Engineer: The target is a peptidoglycan-binding protein from an unclassified Mesorhizobium, possibly a single domain of it: MKWNQEVQFALLAFGYYSGEIDGEMNPDLRAGLQNMQADYSLKVTGTITPETLTALRIEHASCRSRPWRSPHPIR

The starting binder is this nanobody: DVQLQASGGGSVQAGGSLRLSCVASQNISDGYTMGWYRQVPGSQRERVALIFSDMTAYAGSVEGRFTISRDNAKNSIYLQMNNLKPEDSAVYYCRAERRRDYWGQGTQVTVSS

Predicted structure:
Amino acid sequence: MKWNQEVQFALLAFGYYSGEIDGEMNPDLRAGLQNMQADYSLKVTGTITPETLTALRIEHASCRSRPWRSPHPIR
Amino acid sequence: DVQLQASGGGSVQAGGSLRLSCVASQNISDGYTMGWYRQVPGSQRERVALIFSDMTAYAGSVEGRFTISRDNAKNSIYLQMNNLKPEDSAVYYCRAERRRDYWGQGTQVTVSS
């Protein structure tokens, strides 16, 4: 699964991230996660947690039937 | 470098539809975030729709009316614009982003009431 790329894209769309969507943890992604987690009243870890995935509506499924679509508008 | 050619703009009456196309000079399935942006003279360019792989996101003002899509075989993205409003009048630009930003020249969309 490429959850890191889905997280990077979601954070990019919501204004928390502006780096490359390469699936790699980097300082910009960590900062974006921290800012998003703080705004969503989640534990601020700077890592991809199950609570973070739920808040971004990123689902786990090898047999996903629909592509992910942003749960709220672009910032 | 990626070169982008946007087309499909034109004049339509409110409520009408247009479909924009953007052709890239190389394979855009290789990690690029693609998108459509628009700009009215005197304002900053704003994000309209974004696509990466099969993931999409839209500006609130166009949600439910516009659809971004991609055809990797044609190195192209599209913007289907339905129920157009005068507020949608702008120059529309396509963008490709990975490490650097690449912009198309733009195509004018004019919606008259």

Where do they meet?

Analyst: The binder's Thr33 in CDR1 and Leu50, Phe52, Met55 and Ala57 in CDR2 surround Phe9 on a target helix. CDR2 and framework Arg47 also hydrogen-bond to the target loop spanning Arg66 to Arg75, while CDR3 reaches target Glu20. Numbering is sequential along each chain. All structures and outcomes here are computed, not measured.

Engineer: Each round mutates the template, the best binder so far. What about methionine 55 to tyrosine, alanine 57 to proline and tyrosine 58 to phenylalanine?

Analyst: Computed binding goes down sharply, and no reliable pose emerges. The template's Met55 lies against target Glu6, Phe9 and Trp68. A rigid ring may fit poorly there, or proline may distort the backbone.

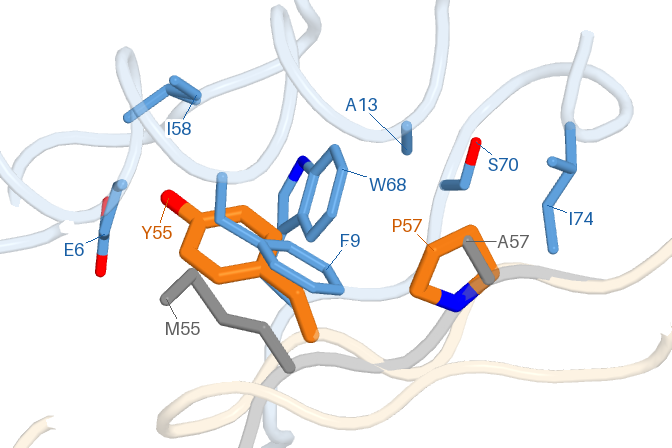
Methionine 55 to tyrosine and alanine 57 to proline near target Phe9 and Trp68, with old side chains gray, new ones orange and target residues blue. Each close-up shows one of several predicted models, with close polar atoms joined by dashes; some don't hold up in repeat predictions, and the text doesn't count them.

Engineer: Phenylalanine 52 to leucine, tyrosine 58 to tryptophan and arginine 99 to tyrosine?

Analyst: That is inferior by the score. The binder docks differently, with position 58 trading its backbone bond to target Ile74 for bonds to Arg66 and Trp68. In CDR3, neutral Tyr99 gives up the salt bridge to target Glu20.

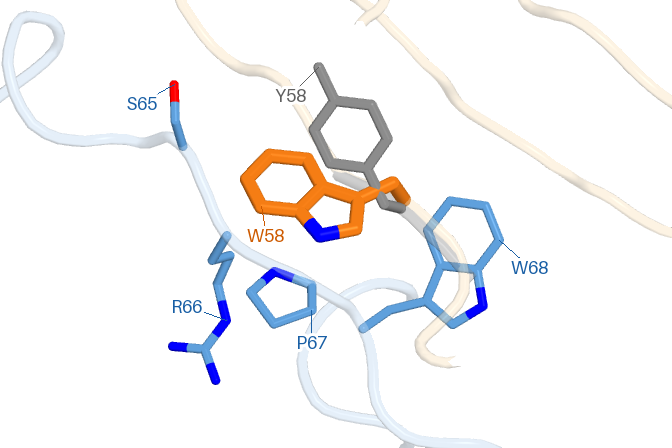
Tyrosine 58 to tryptophan beside target Ser65 through Trp68.

Engineer: Tyrosine 58 to leucine with arginine 98 to tyrosine?

Analyst: Computed binding goes down. Leu58 bonds to target Trp68 instead of Ile74, position 98 loses its salt bridge to target Glu20, and binder Arg47 loses hydrogen bonds. Either mutation could be responsible.

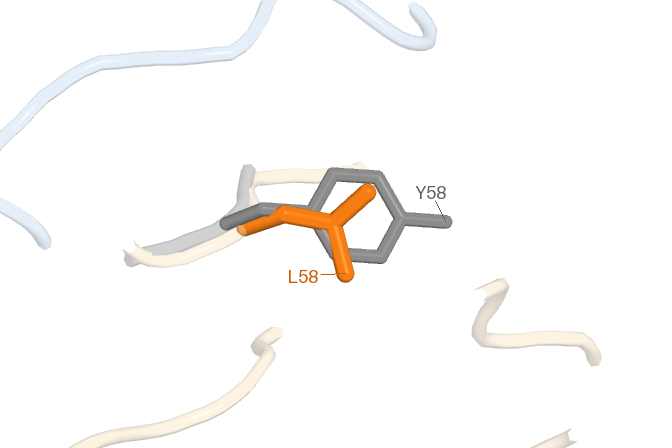
Tyrosine 58 to leucine in close-up.

Engineer: Methionine 34 to valine, methionine 55 to leucine and arginine 99 to lysine?

Analyst: The variant is inferior by the score. In a shifted pose, branched Leu55 keeps target Phe9 but misses Trp68, and Lys99 meets target Glu20 without a salt bridge. Position 34, in CDR1, has no lasting contact either way.

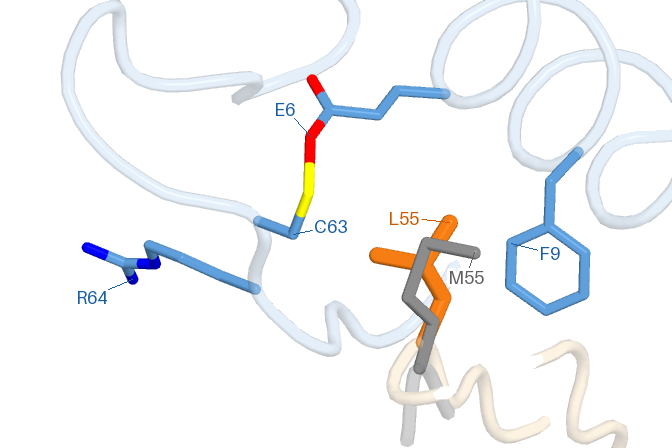
Methionine 55 to leucine near target Glu6, Phe9 and Cys63.

Engineer: Alanine 57 to arginine and tyrosine 58 to tryptophan?

Analyst: Computed binding is about level, so the template stays. Long Arg57 reaches from target Phe9 to Trp68, and Trp58 lies along target Ser65 to Pro67. But the pose moves and binder Leu50 leaves target Ile74, so gains and losses may cancel.

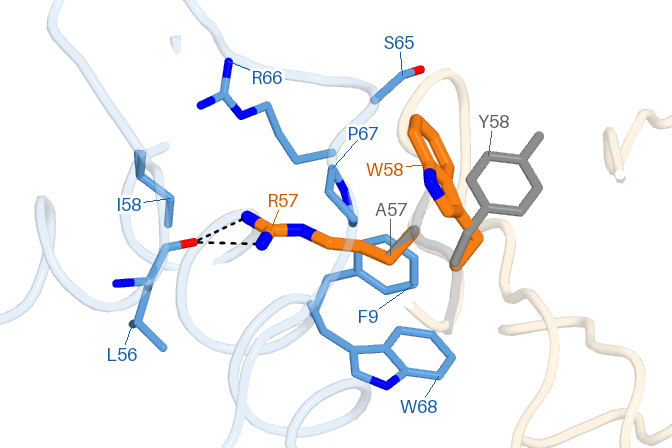
Alanine 57 to arginine and tyrosine 58 to tryptophan near target Phe9, Arg66 and Trp68.

Engineer: Phenylalanine 52 to aspartate and aspartate 54 to tyrosine, both in CDR2?

Analyst: Computed binding goes down steeply, leaving the pose uncertain. The template's Phe52 covers target Phe9 and Ile21, where burying a charge is probably costly, though Tyr54 may contribute.

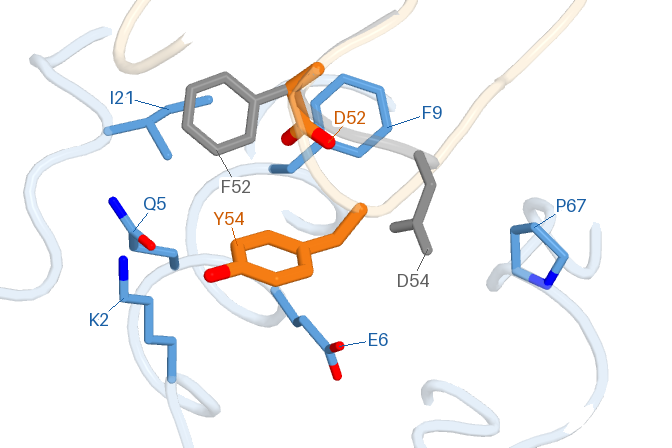
Phenylalanine 52 to aspartate and aspartate 54 to tyrosine near target Phe9, Ile21 and Pro67.

Engineer: Phenylalanine 52 to serine, tyrosine 58 to phenylalanine and arginine 98 to glycine?

Analyst: By the score, it is inferior. Small Ser52 keeps target Phe9 but loses Gln5 and Ile21. The binder shifts, Phe58 lacks the backbone bond to target Ile74, and Gly98 cannot form a salt bridge.

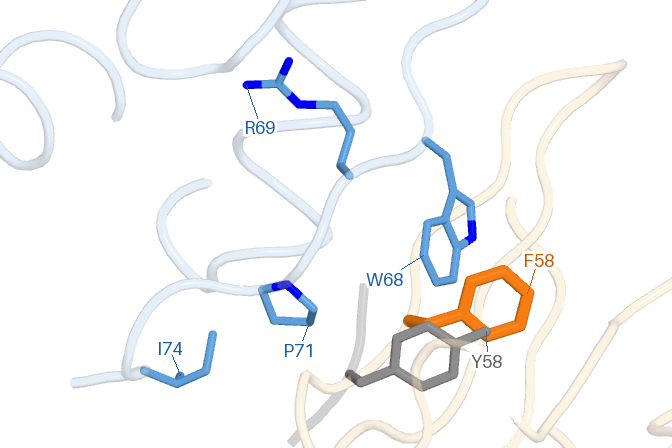
Tyrosine 58 to phenylalanine near target Trp68, Arg69 and Ile74.

Engineer: Phenylalanine 52 to leucine and aspartate 54 to methionine?

Analyst: Computed binding goes up, and this becomes the template. Where Asp54 meets only target Pro67, Met54 lies along target Arg64 to Pro67 and forms a backbone hydrogen bond with Trp68. A flexible, uncharged chain may let that loop settle closer. Leu52 preserves hydrophobic contact with target Phe9, though neither mutation is tested alone.

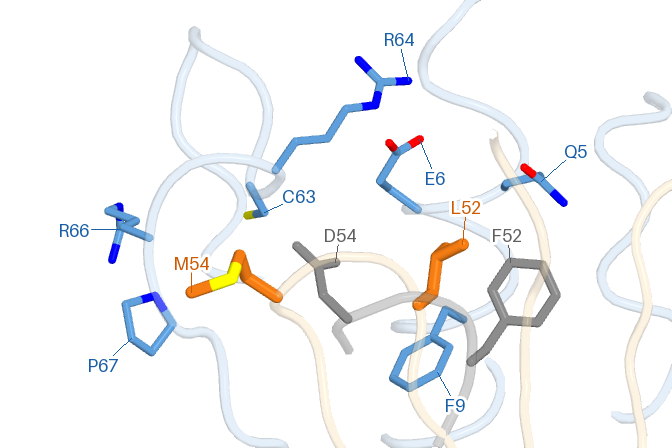
Aspartate 54 to methionine and phenylalanine 52 to leucine near target Phe9, Arg64 and Pro67.

Engineer: Leucine 50 to arginine and isoleucine 51 to lysine?

Analyst: The pair is far inferior by the score, without a dependable pose. The template's Leu50 rests against target Phe9 and Ile74, while Ile51 only grazes Phe9. Positive charges probably suit this hydrophobic patch poorly.

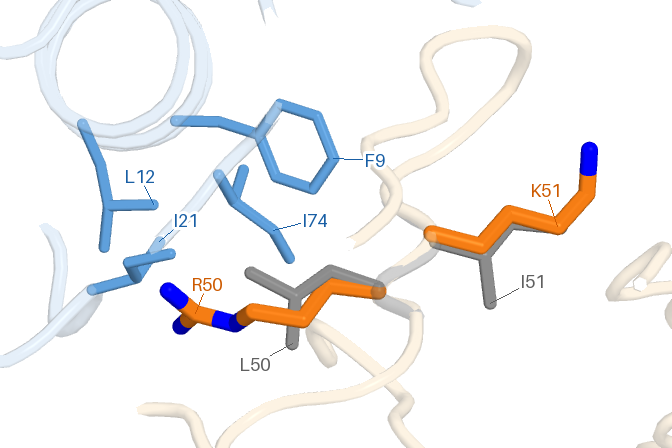
Leucine 50 to arginine and isoleucine 51 to lysine near target Phe9 and Ile74.

Engineer: Aspartate 30 to serine, arginine 98 to lysine and arginine 99 to asparagine?

Analyst: Computed binding is essentially unchanged, and the template stays. Position 30 remains off the interface and 98 at its fringe. Asn99 drops a salt bridge, which in this template goes to target Glu24, suggesting that bridge matters little.

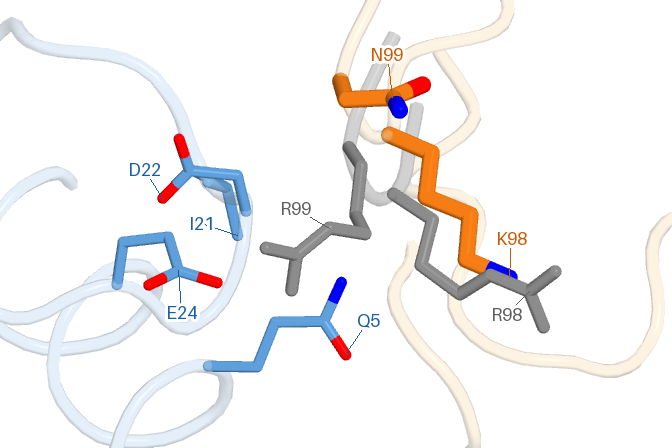
Arginine 98 to lysine and arginine 99 to asparagine near target Asp22 and Glu24.

Engineer: Leucine 52 to asparagine, alanine 57 to isoleucine and tyrosine 58 to serine?

Analyst: Computed binding goes down heavily, and the binder cannot be placed reliably. The template's Leu52 and Ala57 both touch target Phe9. Asparagine may be too polar there or isoleucine awkwardly branched, while serine may unsettle the backbone bond to target Ile74.

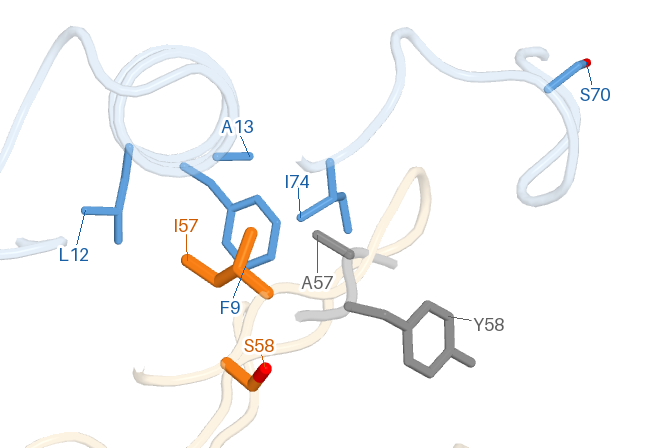
Alanine 57 to isoleucine and tyrosine 58 to serine near target Phe9 and Ile74.

Engineer: Tyrosine 58 to arginine and glutamate 97 to aspartate?

Analyst: That is much inferior by the score, with an unresolved pose. Arg58 would bring positive charge to the target's arginine-rich loop. In CDR3, shorter Asp97 might lose glutamate's hydrogen bond to target Ile21 while still repelling Glu20.

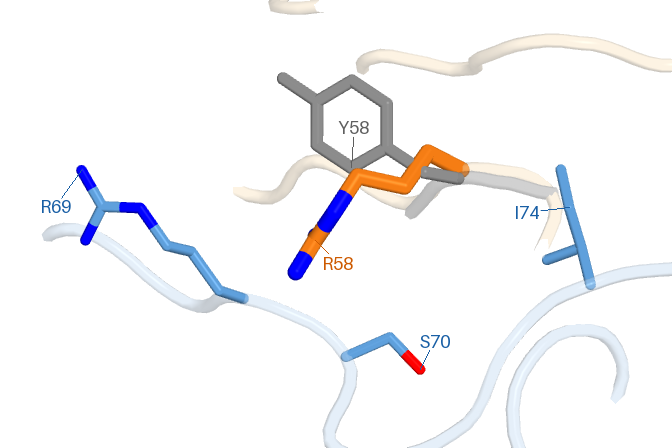
Tyrosine 58 to arginine near target Arg69, Ser70 and Ile74.

Engineer: Glycine 31 to threonine, methionine 55 to asparagine and aspartate 101 to leucine?

Analyst: Computed binding goes down a long way, and no pose is trustworthy. The template's Met55 nestles among target Phe9, Ile58, Cys63 and Trp68, which short, polar asparagine probably covers poorly. Replacing Gly31, bonded to target Gln5, or Asp101, near target Glu20, could also matter.

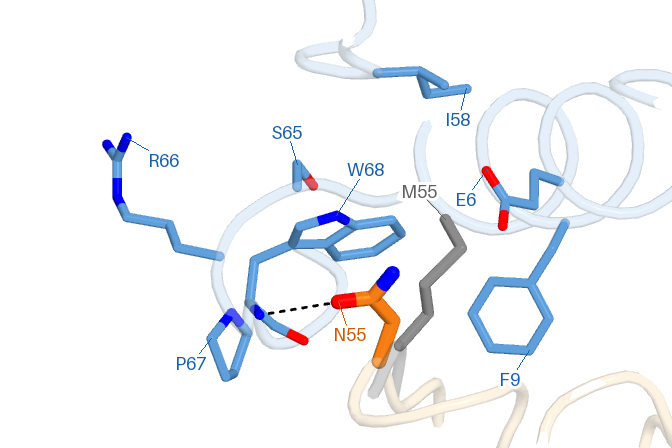
Methionine 55 to asparagine near target Phe9, Ile58 and Trp68.

Engineer: Methionine 55 to tryptophan, tyrosine 58 to phenylalanine and arginine 98 to leucine?

Analyst: By the score this is far inferior, again with no clear pose. The template's Arg98 contacts little and Tyr58 bonds through its backbone, so suspicion falls on tryptophan crowding methionine's pocket.

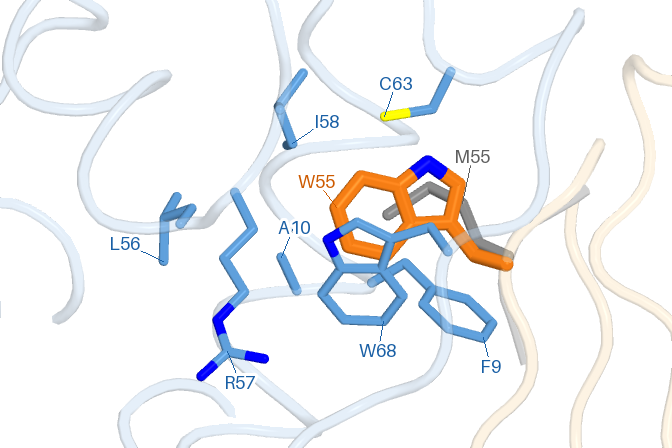
Methionine 55 to tryptophan near target Phe9, Ile58 and Trp68.

Engineer: Glycine 31 to aspartate, leucine 50 to phenylalanine and tyrosine 58 to tryptophan?

Analyst: Computed binding goes down sharply. Positions 31 and 58 keep their backbone bonds, but bulkier Phe50 trades target Ile74 for Leu12 and Ile21, and binder Arg47 loses its bond to target Arg75. These changes hardly explain so large a drop.

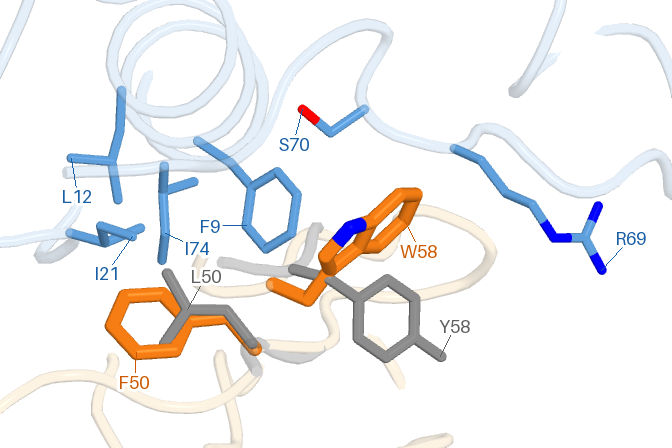
Tyrosine 58 to tryptophan and leucine 50 to phenylalanine near target Phe9, Ser70 and Ile74.

Engineer: Leucine 52 to phenylalanine, glutamate 97 to glycine and arginine 99 to lysine?

Analyst: This is superior by the score and becomes the template. Phe52 regains target Ile21, and Lys99 touches target Glu20 instead of bridging to Glu24. Gly97 gives up contacts but removes a negative charge beside target Glu20, plausibly easing repulsion.

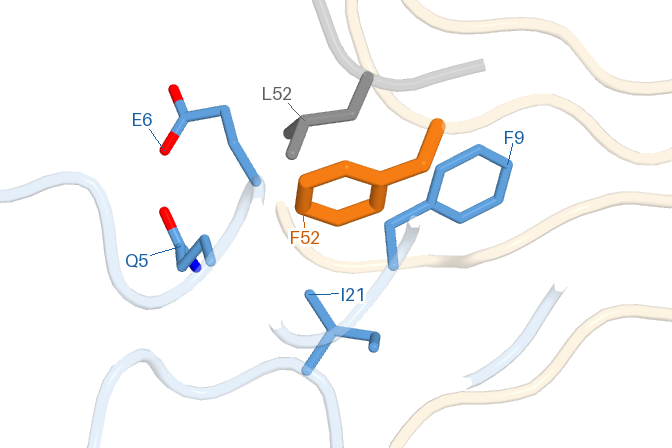
Leucine 52 to phenylalanine near target Gln5, Phe9 and Ile21.

Engineer: Phenylalanine 52 to leucine, serine 53 to glycine and aspartate 101 to proline?

Analyst: Computed binding goes up, and all three carry forward. Leu52 releases target Ile21, binder Thr33 picks it up, and Gly31 bonds to target Gln5 again. Position 53 still has no stable contact and Pro101 merely brushes target Glu20, so any benefit from them may come through loop shape.

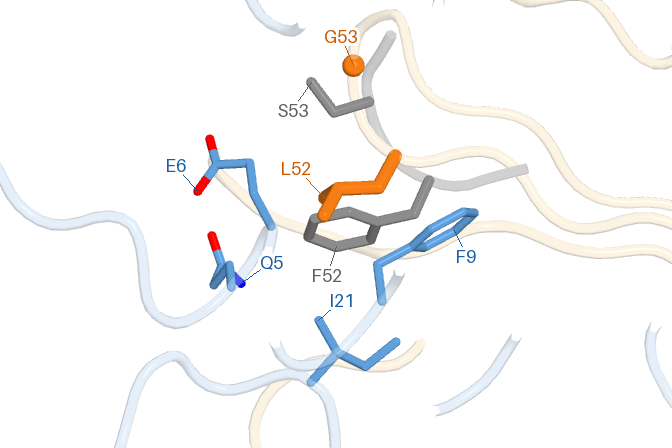
Phenylalanine 52 to leucine and serine 53 to glycine near target Gln5, Phe9 and Ile21.

Engineer: Threonine 33 to asparagine, leucine 52 to phenylalanine and tyrosine 58 to leucine?

Analyst: It is inferior by the score. Phe52 adds target Ile21 and Leu58 keeps its backbone bond, but Asn33 loses target Phe9, perhaps for lack of threonine's methyl group.

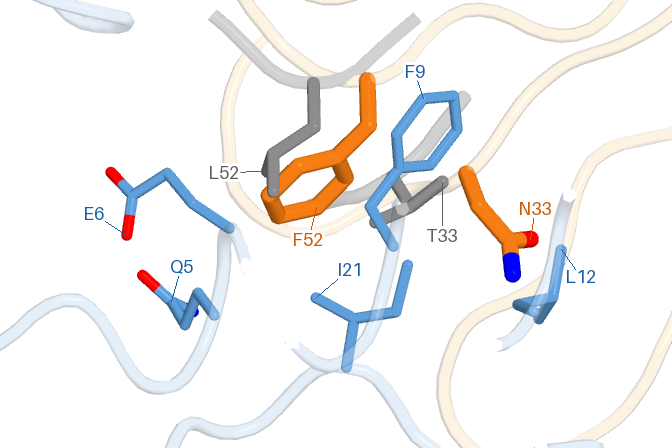
Leucine 52 to phenylalanine and threonine 33 to asparagine near target Phe9 and Ile21.

Engineer: Which design is best overall?

Analyst: The last template, far superior to the start by the score: DVQLQASGGGSVQAGGSLRLSCVASQNISDGYTMGWYRQVPGSQRERVALILGMMTAYAGSVEGRFTISRDNAKNSIYLQMNNLKPEDSAVYYCRAGRKRPYWGQGTQVTVSS

It carries Leu52, Gly53, Met54, Gly97, Lys99 and Pro101, and its interface is predicted with confidence.

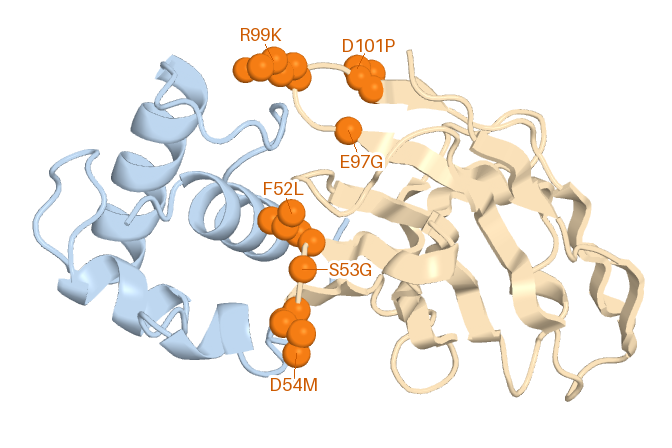
The final complex, with the target pale blue, the binder pale orange and mutated side chains as orange spheres.

Engineer: What does this target want from a binder?

Analyst: The predictions favor a mostly hydrophobic collar around target Phe9: binder Thr33, Leu50, leucine or phenylalanine at 52, flexible Met55 and Ala57. Along the target's long loop, they favor Met54 packing, backbone bonds from positions 54, 56 and 58, and Arg47 reaching target Arg75. Near target Glu20, which pairs with binder Arg95, they lean toward fewer acidic side chains.

They disfavor variants with polar residues at 52, charge or a ring at 50, or replacements for Met55, and no variant replacing Tyr58 comes out ahead. Because the mutations come in groups, each preference remains an inference.